Student: The target is a four-helix bundle protein from bacteria, and the sequence may be one domain of it. The binder is a 65-residue minibinder built mainly from two helices.

Target sequence: MPVYKNFEDLPVWKISKDLAVEIYQVTKGEKFRKDYALVDQIRRAAISVSSNIAEGFERGSKKEFIQFLYIAKGSLGEVRSQLQVCFELGYINKEKLNTLLSQAYDLSNQLGAFISSIKKRIKI

Starting binder: DNEIIEEILEIMEKAMEIIRKRIRKLEDKIEKNGDDAKDELKKLKKIQKKLYKIYYFPQVYLIDQ

A model of the two together, with the target as the first chain:
Amino acid sequence: MPVYKNFEDLPVWKISKDLAVEIYQVTKGEKFRKDYALVDQIRRAAISVSSNIAEGFERGSKKEFIQFLYIAKGSLGEVRSQLQVCFELGYINKEKLNTLLSQAYDLSNQLGAFISSIKKRIKI
Amino acid sequence: DNEIIEEILEIMEKAMEIIRKRIRKLEDKIEKNGDDAKDELKKLKKIQKKLYKIYYFPQVYLIDQ
């Protein structure tokens, strides 16, 4: 059976890394130029998603992995909240907001399915 | 063996992409037209959640050795 040898092999990590990159690209937009505080917060939240998935993987127990995966889901909640603020401030349009929200919700659902799968493994 | 599991996962990833694209189209349609496709959207999101459950169930065994 194949073994995930590295966190880079995890689908949820790959998706989270791509989302973080997209958040960086979006926040380079001219309308974000002087809002250092919001840009810093949303970028940190986006990076924290992939960072917590990676850290949970590198820890030696499934129980710790679940904890870090929940933290990653929490960081996605921060990203979603901050995207709404970006839209209300006029930094992104509705179409960009909906695209990014859809990606964040989709990743959160996949993390939930992954956590559920790990929890079932522990009970066995 | 591993090739069969990887092939099945690849097929499931394609199915997940199709469902995700359909959900986005319905979300856009509802926002632009006020279309009452909310029931279809709920149904697709429920299917998507079940598909993710199936997709991720075997993957925990890939990290367990």

Which part of the target does the binder cover, and how does it hold on at the start?

Tutor: It covers one face of the bundle. The target's N-terminal stretch, M1 to Y4 with L10 and P11 nearby, forms one edge. Helix residues from E95 to R121 form the rest, with F57 and K62 alongside. That gives a greasy area around Y4, L10, F57 and F114, and a polar strip through N98, S102, D106 and Q110.

In the starting model, binder helix 1 places N2 and I5 by the target's M1, R20 in a salt bridge with D106, and E31 in a salt bridge with K94. Helix 2 brings Y52 and Y56 to Q110, Q59 to Y4, and D64 to K62 and R121. Keep in mind that all of this is computed: the structures are modelled, and each outcome comes from a model's scoring of the interface, not from a laboratory measurement. Whether any of these designs really binds is unknown.

Student: Take the first candidate, F57->P. Position 57 is late in helix 2, just before P58. What does the mutation do?

Tutor: It is predicted to be beneficial, so P57 joins the running best. F57 only grazes the target's S117, while P57 rests against it. Elsewhere, binder E27 gains an H-bond to S102 and I63 reaches L10, while N2 loses M1 and L62 loses P2. The gains and losses are both small, so the contacts explain the result only in part.

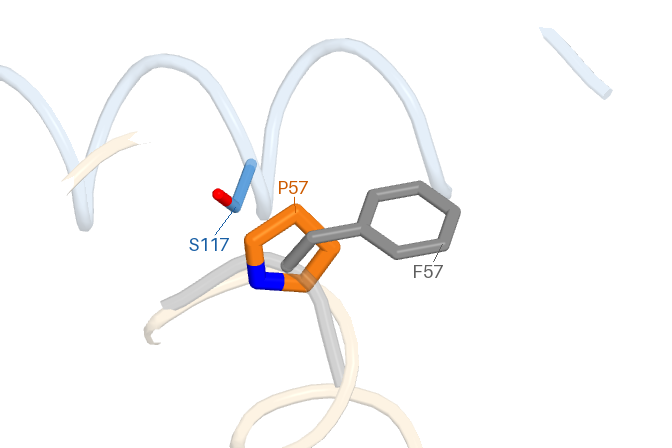
F57->P in close-up, with the old side chain in gray, the new one in orange and the target's S117 in blue. The close-ups each come from a single predicted structure, whose polar contacts are dashed; some don't hold up in repeat predictions, and the text doesn't count them.

Student: Next is a pair, E10->W + Q65->Y. One sits on helix 1 near the target's N-terminus, the other at the binder's C-terminal end.

Tutor: This candidate ranks far worse, and the running best is unchanged. Before the mutations, E10 lies against the target's M1 and Q65 just reaches R121. Afterwards the model can't place the binder with confidence, so there are no new contacts to read. Both mutations bring in large aromatic side chains, and bulk may be the trouble, but the pair can't tell us which one does the harm.

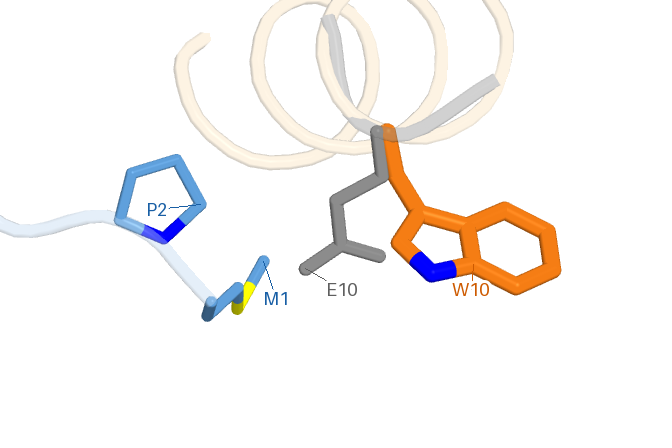
E10->W, laid onto the earlier design's pose, beside the target's M1 and P2.

Student: What about Y61->E, near the end of helix 2?

Tutor: Predicted affinity is much lower, so Y61 stays. It has only a slight contact with the target's R121, and with glutamate there the model no longer gives a trustworthy pose. An acid near an arginine ought to be a reasonable match, so the contacts don't explain such a large drop.

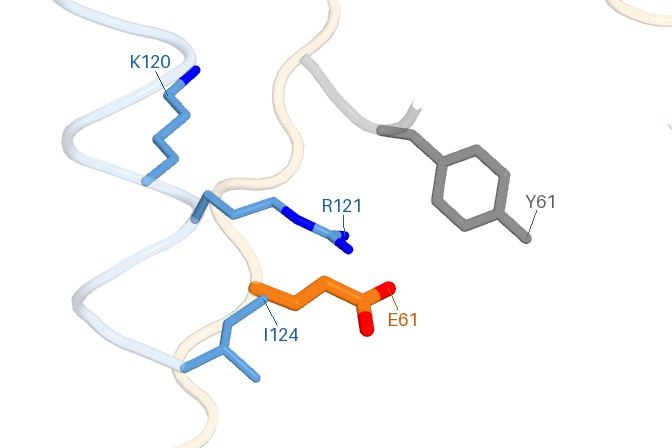
Y61->E, laid onto the earlier design's pose, near the target's K120, R121 and I124.

Student: Then R24->T + I63->L. R24 is on helix 1 facing T99, and I63 is on helix 2 in the greasy area.

Tutor: Together they are predicted to be deleterious, and neither is kept. R24 makes an H-bond to the target's T99 and lies along it; the shorter T24 makes no lasting contact. I63 touches Y4, L10 and F114, and L63 keeps all but L10. Binder E6 picks up V3, which evidently doesn't compensate. Lost reach at position 24 is a plausible cause, but the two mutations were not separated.

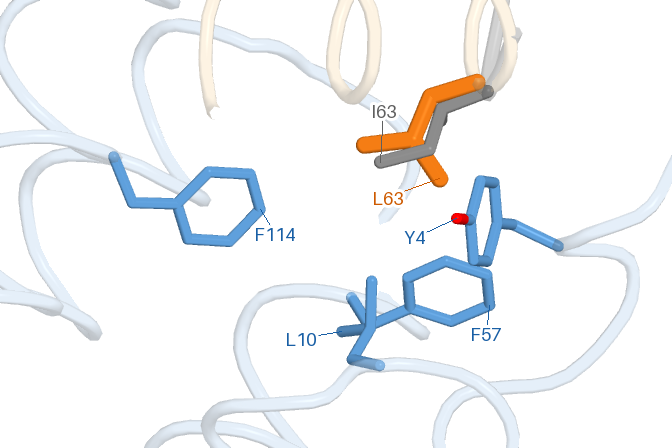
I63->L among the target's Y4, L10, F57 and F114.

Student: Suppose the charge is reversed at the end of helix 1, with E31->K.

Tutor: That ranks far worse, and E31 remains. In the running best, E31 makes an H-bond to the target's N98, and in the starting model it also pairs with K94. With lysine the predicted pose is no longer reliable. The likely reason is charge: K31 would bring a second positive group close to K94.

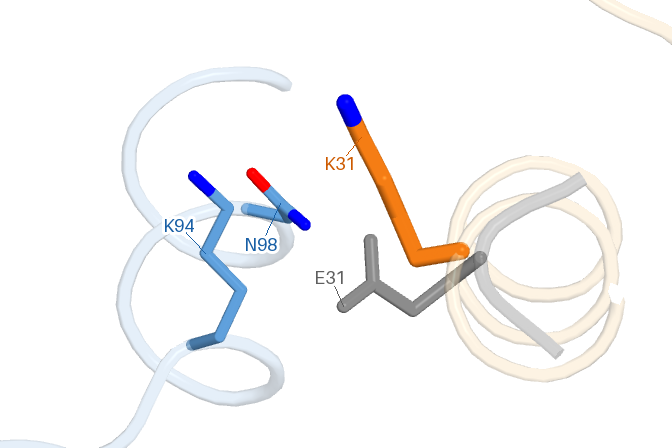
E31->K beside the target's K94 and N98.

Student: Q59->L swaps a polar side chain for a greasy one on helix 2. Q59 has an H-bond to the target's Y4, doesn't it?

Tutor: It does, and yet the mutation is predicted to be helpful, so L59 enters the running best. The H-bond goes, along with the contact to P11, while L59 lies against Y4 and L10. Around it, binder L9 reaches Y4, E13 reaches P11, and I63 trades Y4 and L10 for F57. Y56 lets go of V12. My inference is that a nonpolar side chain suits this greasy patch better than a polar one.

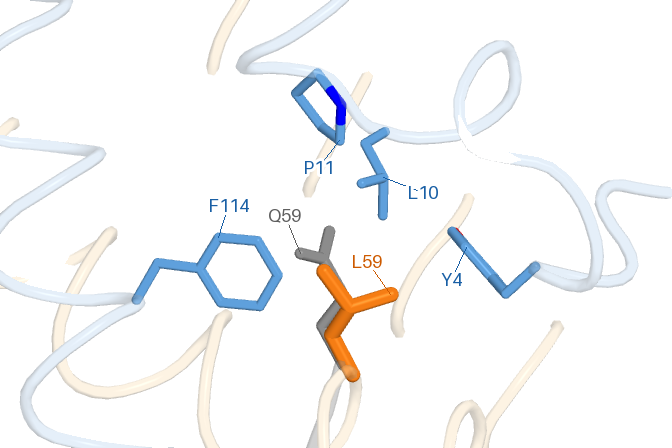
Q59->L near the target's Y4, L10, P11 and F114.

Student: If greasy suits that spot, consider something larger: L59->F.

Tutor: Predicted affinity is lower, and L59 stays. F59 actually touches more of the target, adding P11 and F114 to Y4 and L10, and I63 regains Y4. In exchange, E13 loses P11 and I63 loses F57. Perhaps the larger ring disturbs its neighbors, but the contact list alone would not have predicted this result.

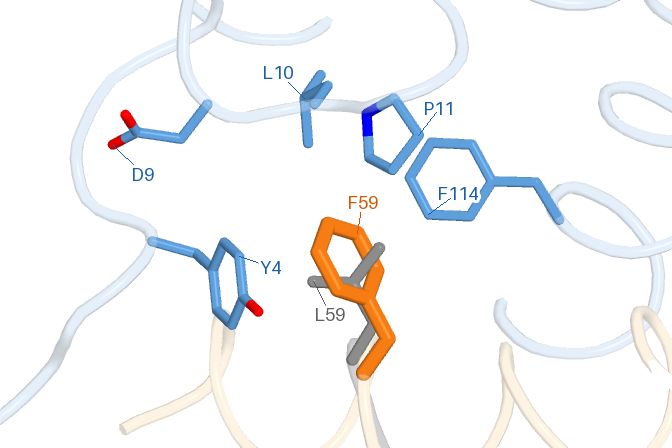
L59->F near the target's Y4, D9, L10, P11 and F114.

Student: Now D28->E + I63->K. D28 is on helix 1, close to the target's E95, and both are acidic.

Tutor: The pair ranks worse, so the running best holds. E28 no longer sits near E95, which should ease a small repulsion. At 63, isoleucine rests on F57 and F114, whereas K63 touches F57 and F65 and gives up F114. Binder Y55 also gains an H-bond to Y4. A charged lysine in a greasy area is the likelier culprit, though the two mutations were tried only together.

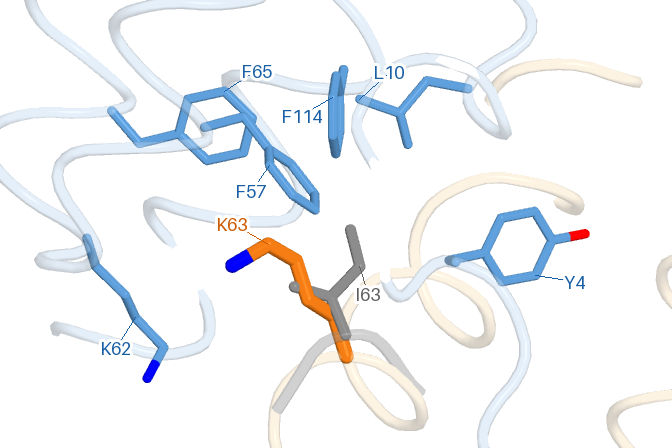
I63->K among the target's Y4, L10, F57, K62, F65 and F114.

Student: Y61->E again, this time with L59 in the running best.

Tutor: Here it is predicted to be neutral, and Y61 is retained. E61 now forms a salt bridge with the target's R121 and lies against it, where Y61 has only a light touch. The opposite charges match, but that brings no predicted gain. The same mutation was strongly harmful before Q59->L, so its effect depends on the rest of the design, and the contacts don't show why.

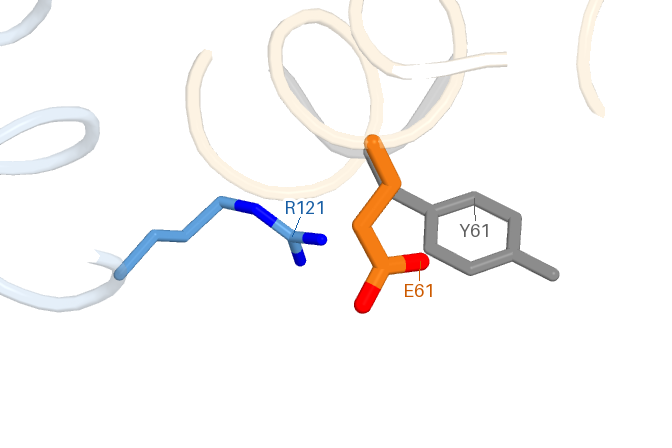
Y61->E beside the target's R121.

Student: Y56->F removes just one hydroxyl from a helix 2 tyrosine. How much does that matter?

Tutor: A great deal, according to the model: the candidate ranks far worse, and Y56 stays. Y56 makes an H-bond to the target's Q110 and rests against Q110, A113 and F114. F56 keeps none of these, the whole modelled pose shifts, and Y52 loses its own H-bond to Q110. Phenylalanine keeps the ring but can't make that H-bond, so the hydroxyl probably helps hold the pose.

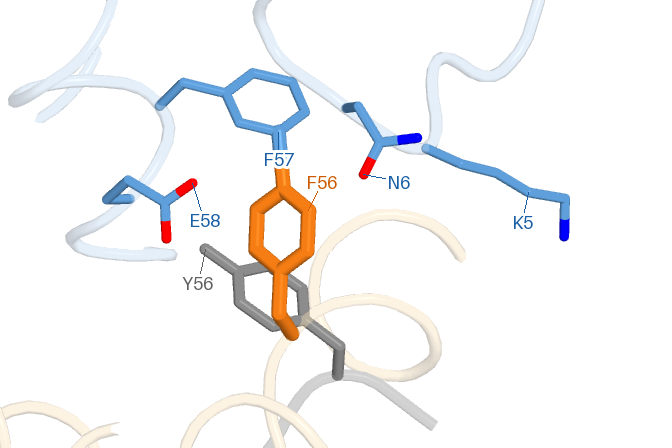
Y56->F, with the earlier binder laid onto the new pose, near the target's K5, N6, F57 and E58.

Student: Another pair, E6->I + E10->Q, takes two negative charges off helix 1 near the target's N-terminus.

Tutor: Predicted affinity is higher, and both mutations are carried forward. E6 only brushes the target's M1 and P2, while I6 lies against V3 and Y4. Q10 does less than E10 did, trading a contact with P2 for a faint touch on P2 and Y4. E31 also settles against N98. The new greasy contact at position 6 is the most visible gain, but the credit belongs to the pair.

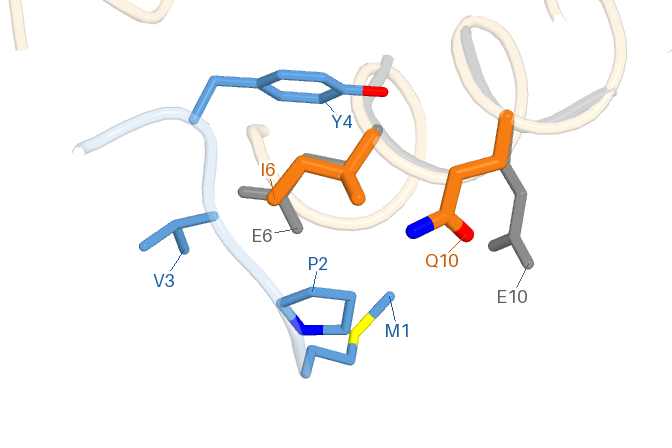
E6->I and E10->Q beside the target's M1, P2, V3 and Y4.

Student: I19->L + I63->M exchanges greasy side chains for other greasy ones.

Tutor: No real change is predicted, so the running best keeps both isoleucines. Position 19 has no lasting contact with the target either way. M63 keeps F57 and F114 and adds F65. Similar size and polarity probably account for the small effect.

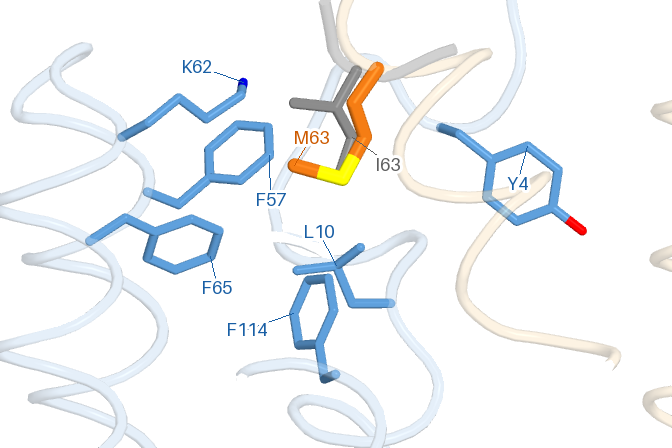
I63->M among the target's Y4, L10, F57, K62, F65 and F114.

Student: How does E27->R + L59->V fare? One is on helix 1 by S102, the other at the greasy spot on helix 2.

Tutor: It is predicted to be harmful, and neither mutation is kept. R27 preserves the H-bond to the target's S102 and even rests on it. V59 holds only Y4, where L59 also reaches L10 and F114, and E31 loses its packing against N98. Valine's smaller size fits the lost contacts, though the swap at 27 can't be cleared of blame.

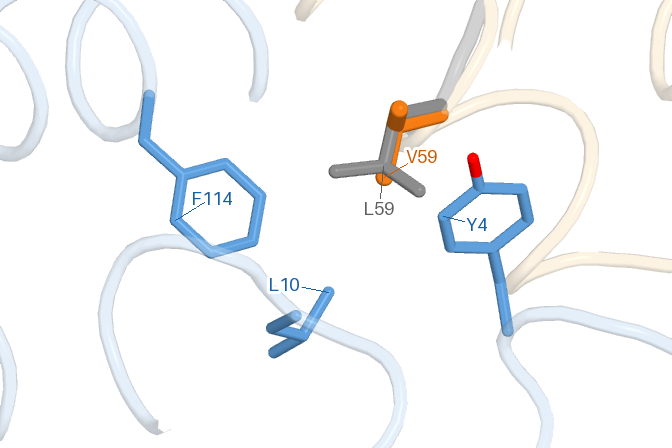
L59->V near the target's Y4, L10 and F114.

Student: Y52->Q + P57->L, both on helix 2?

Tutor: Worse again by prediction, so Y52 and P57 remain. Y52 has H-bonds to the target's D106 and Q110 and lies against N109 and Q110. Q52 keeps the H-bond to D106 and some contact with Q110, but loses the rest. L57 still meets S117, as P57 does, and E31 moves from N98 to K94. The visible losses are at 52, where the aromatic ring is gone, but the pair leaves the blame shared.

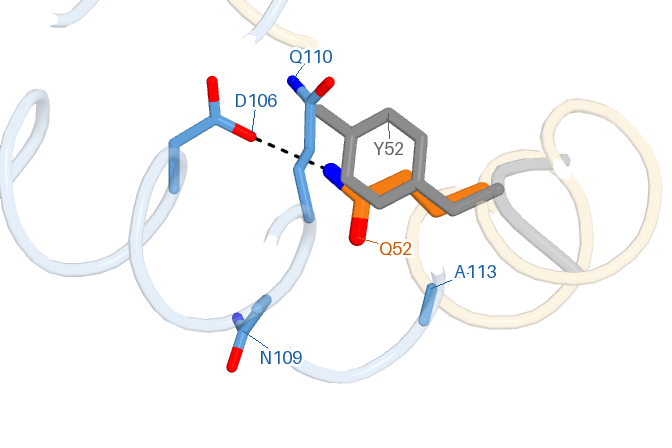
Y52->Q beside the target's D106, N109, Q110 and A113.

Student: Y56->D puts a small acid where the tyrosine sits.

Tutor: That ranks far worse, and Y56 stays in place. The tyrosine's H-bond to Q110 and its packing against Q110, A113 and F114 have no dependable replacement, because the model finds no pose it can trust. Aspartate has neither the ring nor the size to fill that space, which is probably why.

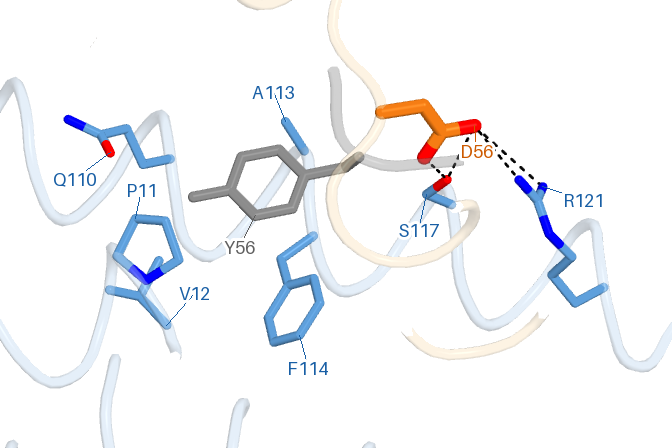
Y56->D near the target's P11, V12, Q110, A113, F114, S117 and R121.

Student: And Q10->K, on helix 1?

Tutor: Predicted affinity is about the same, and Q10 is retained. K10 rests against the target's Y4, where Q10 has only a faint touch on P2 and Y4. The added contact brings no predicted benefit, so this edge position seems to tolerate either side chain.

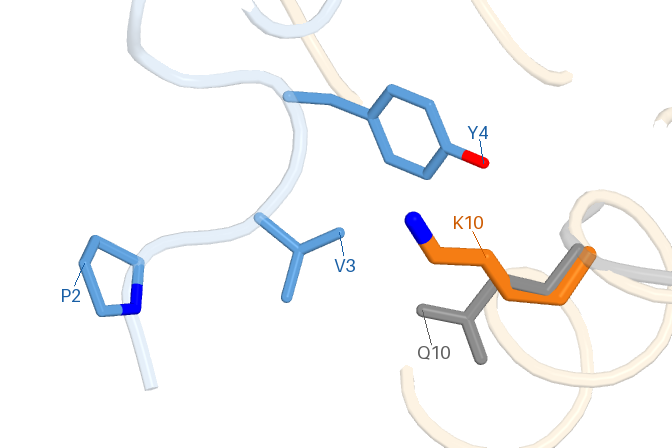
Q10->K beside the target's P2, V3 and Y4.

Student: K45->R, early in helix 2, keeps the positive charge.

Tutor: It is predicted to be harmless but no improvement, so K45 stays. Neither side chain makes a lasting contact with the target, and the charge is the same, so a flat result is unsurprising.

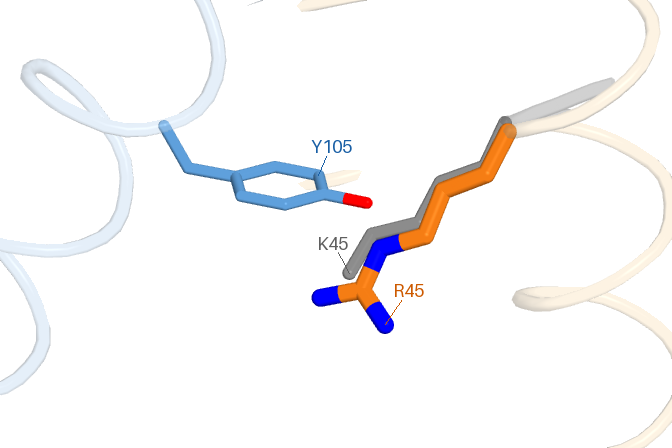
K45->R, with the target's Y105 nearby.

Student: I23->V trims a helix 1 side chain slightly.

Tutor: Neutral by prediction, and I23 is kept. Position 23 doesn't meet the target before or after, and both residues are greasy and similar in size.

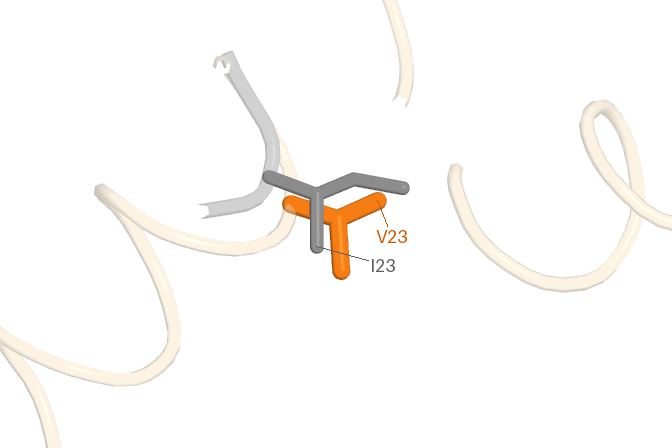
I23->V, with no target residue close enough to be drawn.

Student: D1->S removes a charge at the binder's very first residue.

Tutor: It ranks about the same, leaving D1 in the running best. Neither residue makes a lasting contact with the target, so losing the charge there appears to cost nothing.

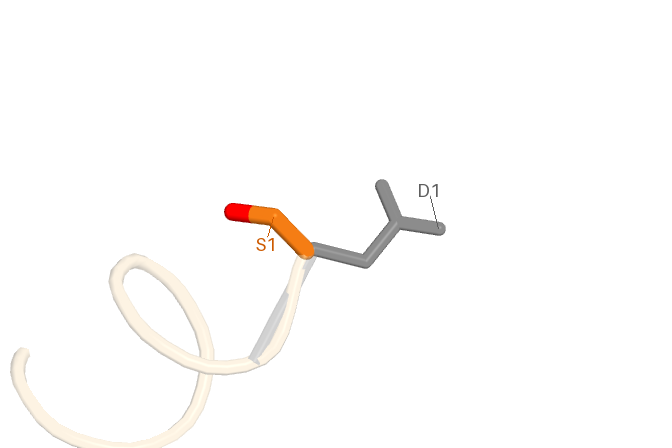
D1->S, with no target residue close enough to be drawn.

Student: Which design is the overall best, then?

Tutor: The one carrying F57->P, Q59->L and E6->I + E10->Q. It ranks far better than the starting design, and its modelled interface is confident.

Best design: DNEIIIEILQIMEKAMEIIRKRIRKLEDKIEKNGDDAKDELKKLKKIQKKLYKIYYPPLVYLIDQ

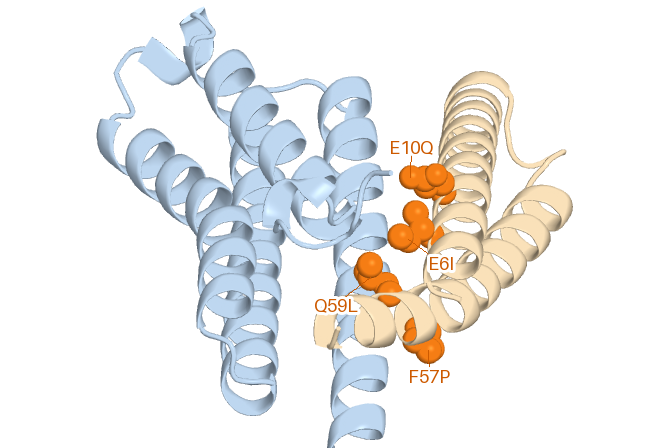
The whole complex, with the target in pale blue, the binder in pale orange and the side chains that differ from the start as orange spheres.

Student: What does this target want from a binder?

Tutor: The predictions favor a tyrosine at 56 above all. Both phenylalanine and aspartate there rank far worse, so the site seems to need the ring and the hydroxyl together, against Q110, A113 and F114. At 59 they favor leucine, by Y4, L10 and F114: glutamine and phenylalanine both rank worse, as does valine, though valine was tried only alongside E27->R.

At 31, keep the acid near N98 and K94, and avoid a positive charge. At 57, proline ranks better than phenylalanine, while leucine was tried only in a losing pair.

Other lessons are less certain. Isoleucine at 6, against V3 and Y4, looks useful, but it arrived with E10->Q. At 10, glutamine and lysine rank alike, and tryptophan appears only in a pair that fails badly. At 63, stay greasy: methionine is tolerated in its pair, while the pairs containing leucine or lysine rank worse. Y52 and R24 are worth keeping for their contacts with the polar strip, though each was changed only in company. Q48 with D106, and D64 with K62 and R121, look like sensible polar anchors, but neither was tested.

Be wary of counting contacts. L59->F gains several and ranks worse, and Y61->E gains a salt bridge without ranking better. Away from the target, at 1, 23 and 45, the mild swaps tried make no predicted difference, so the predictions favor spending effort on the positions that touch it.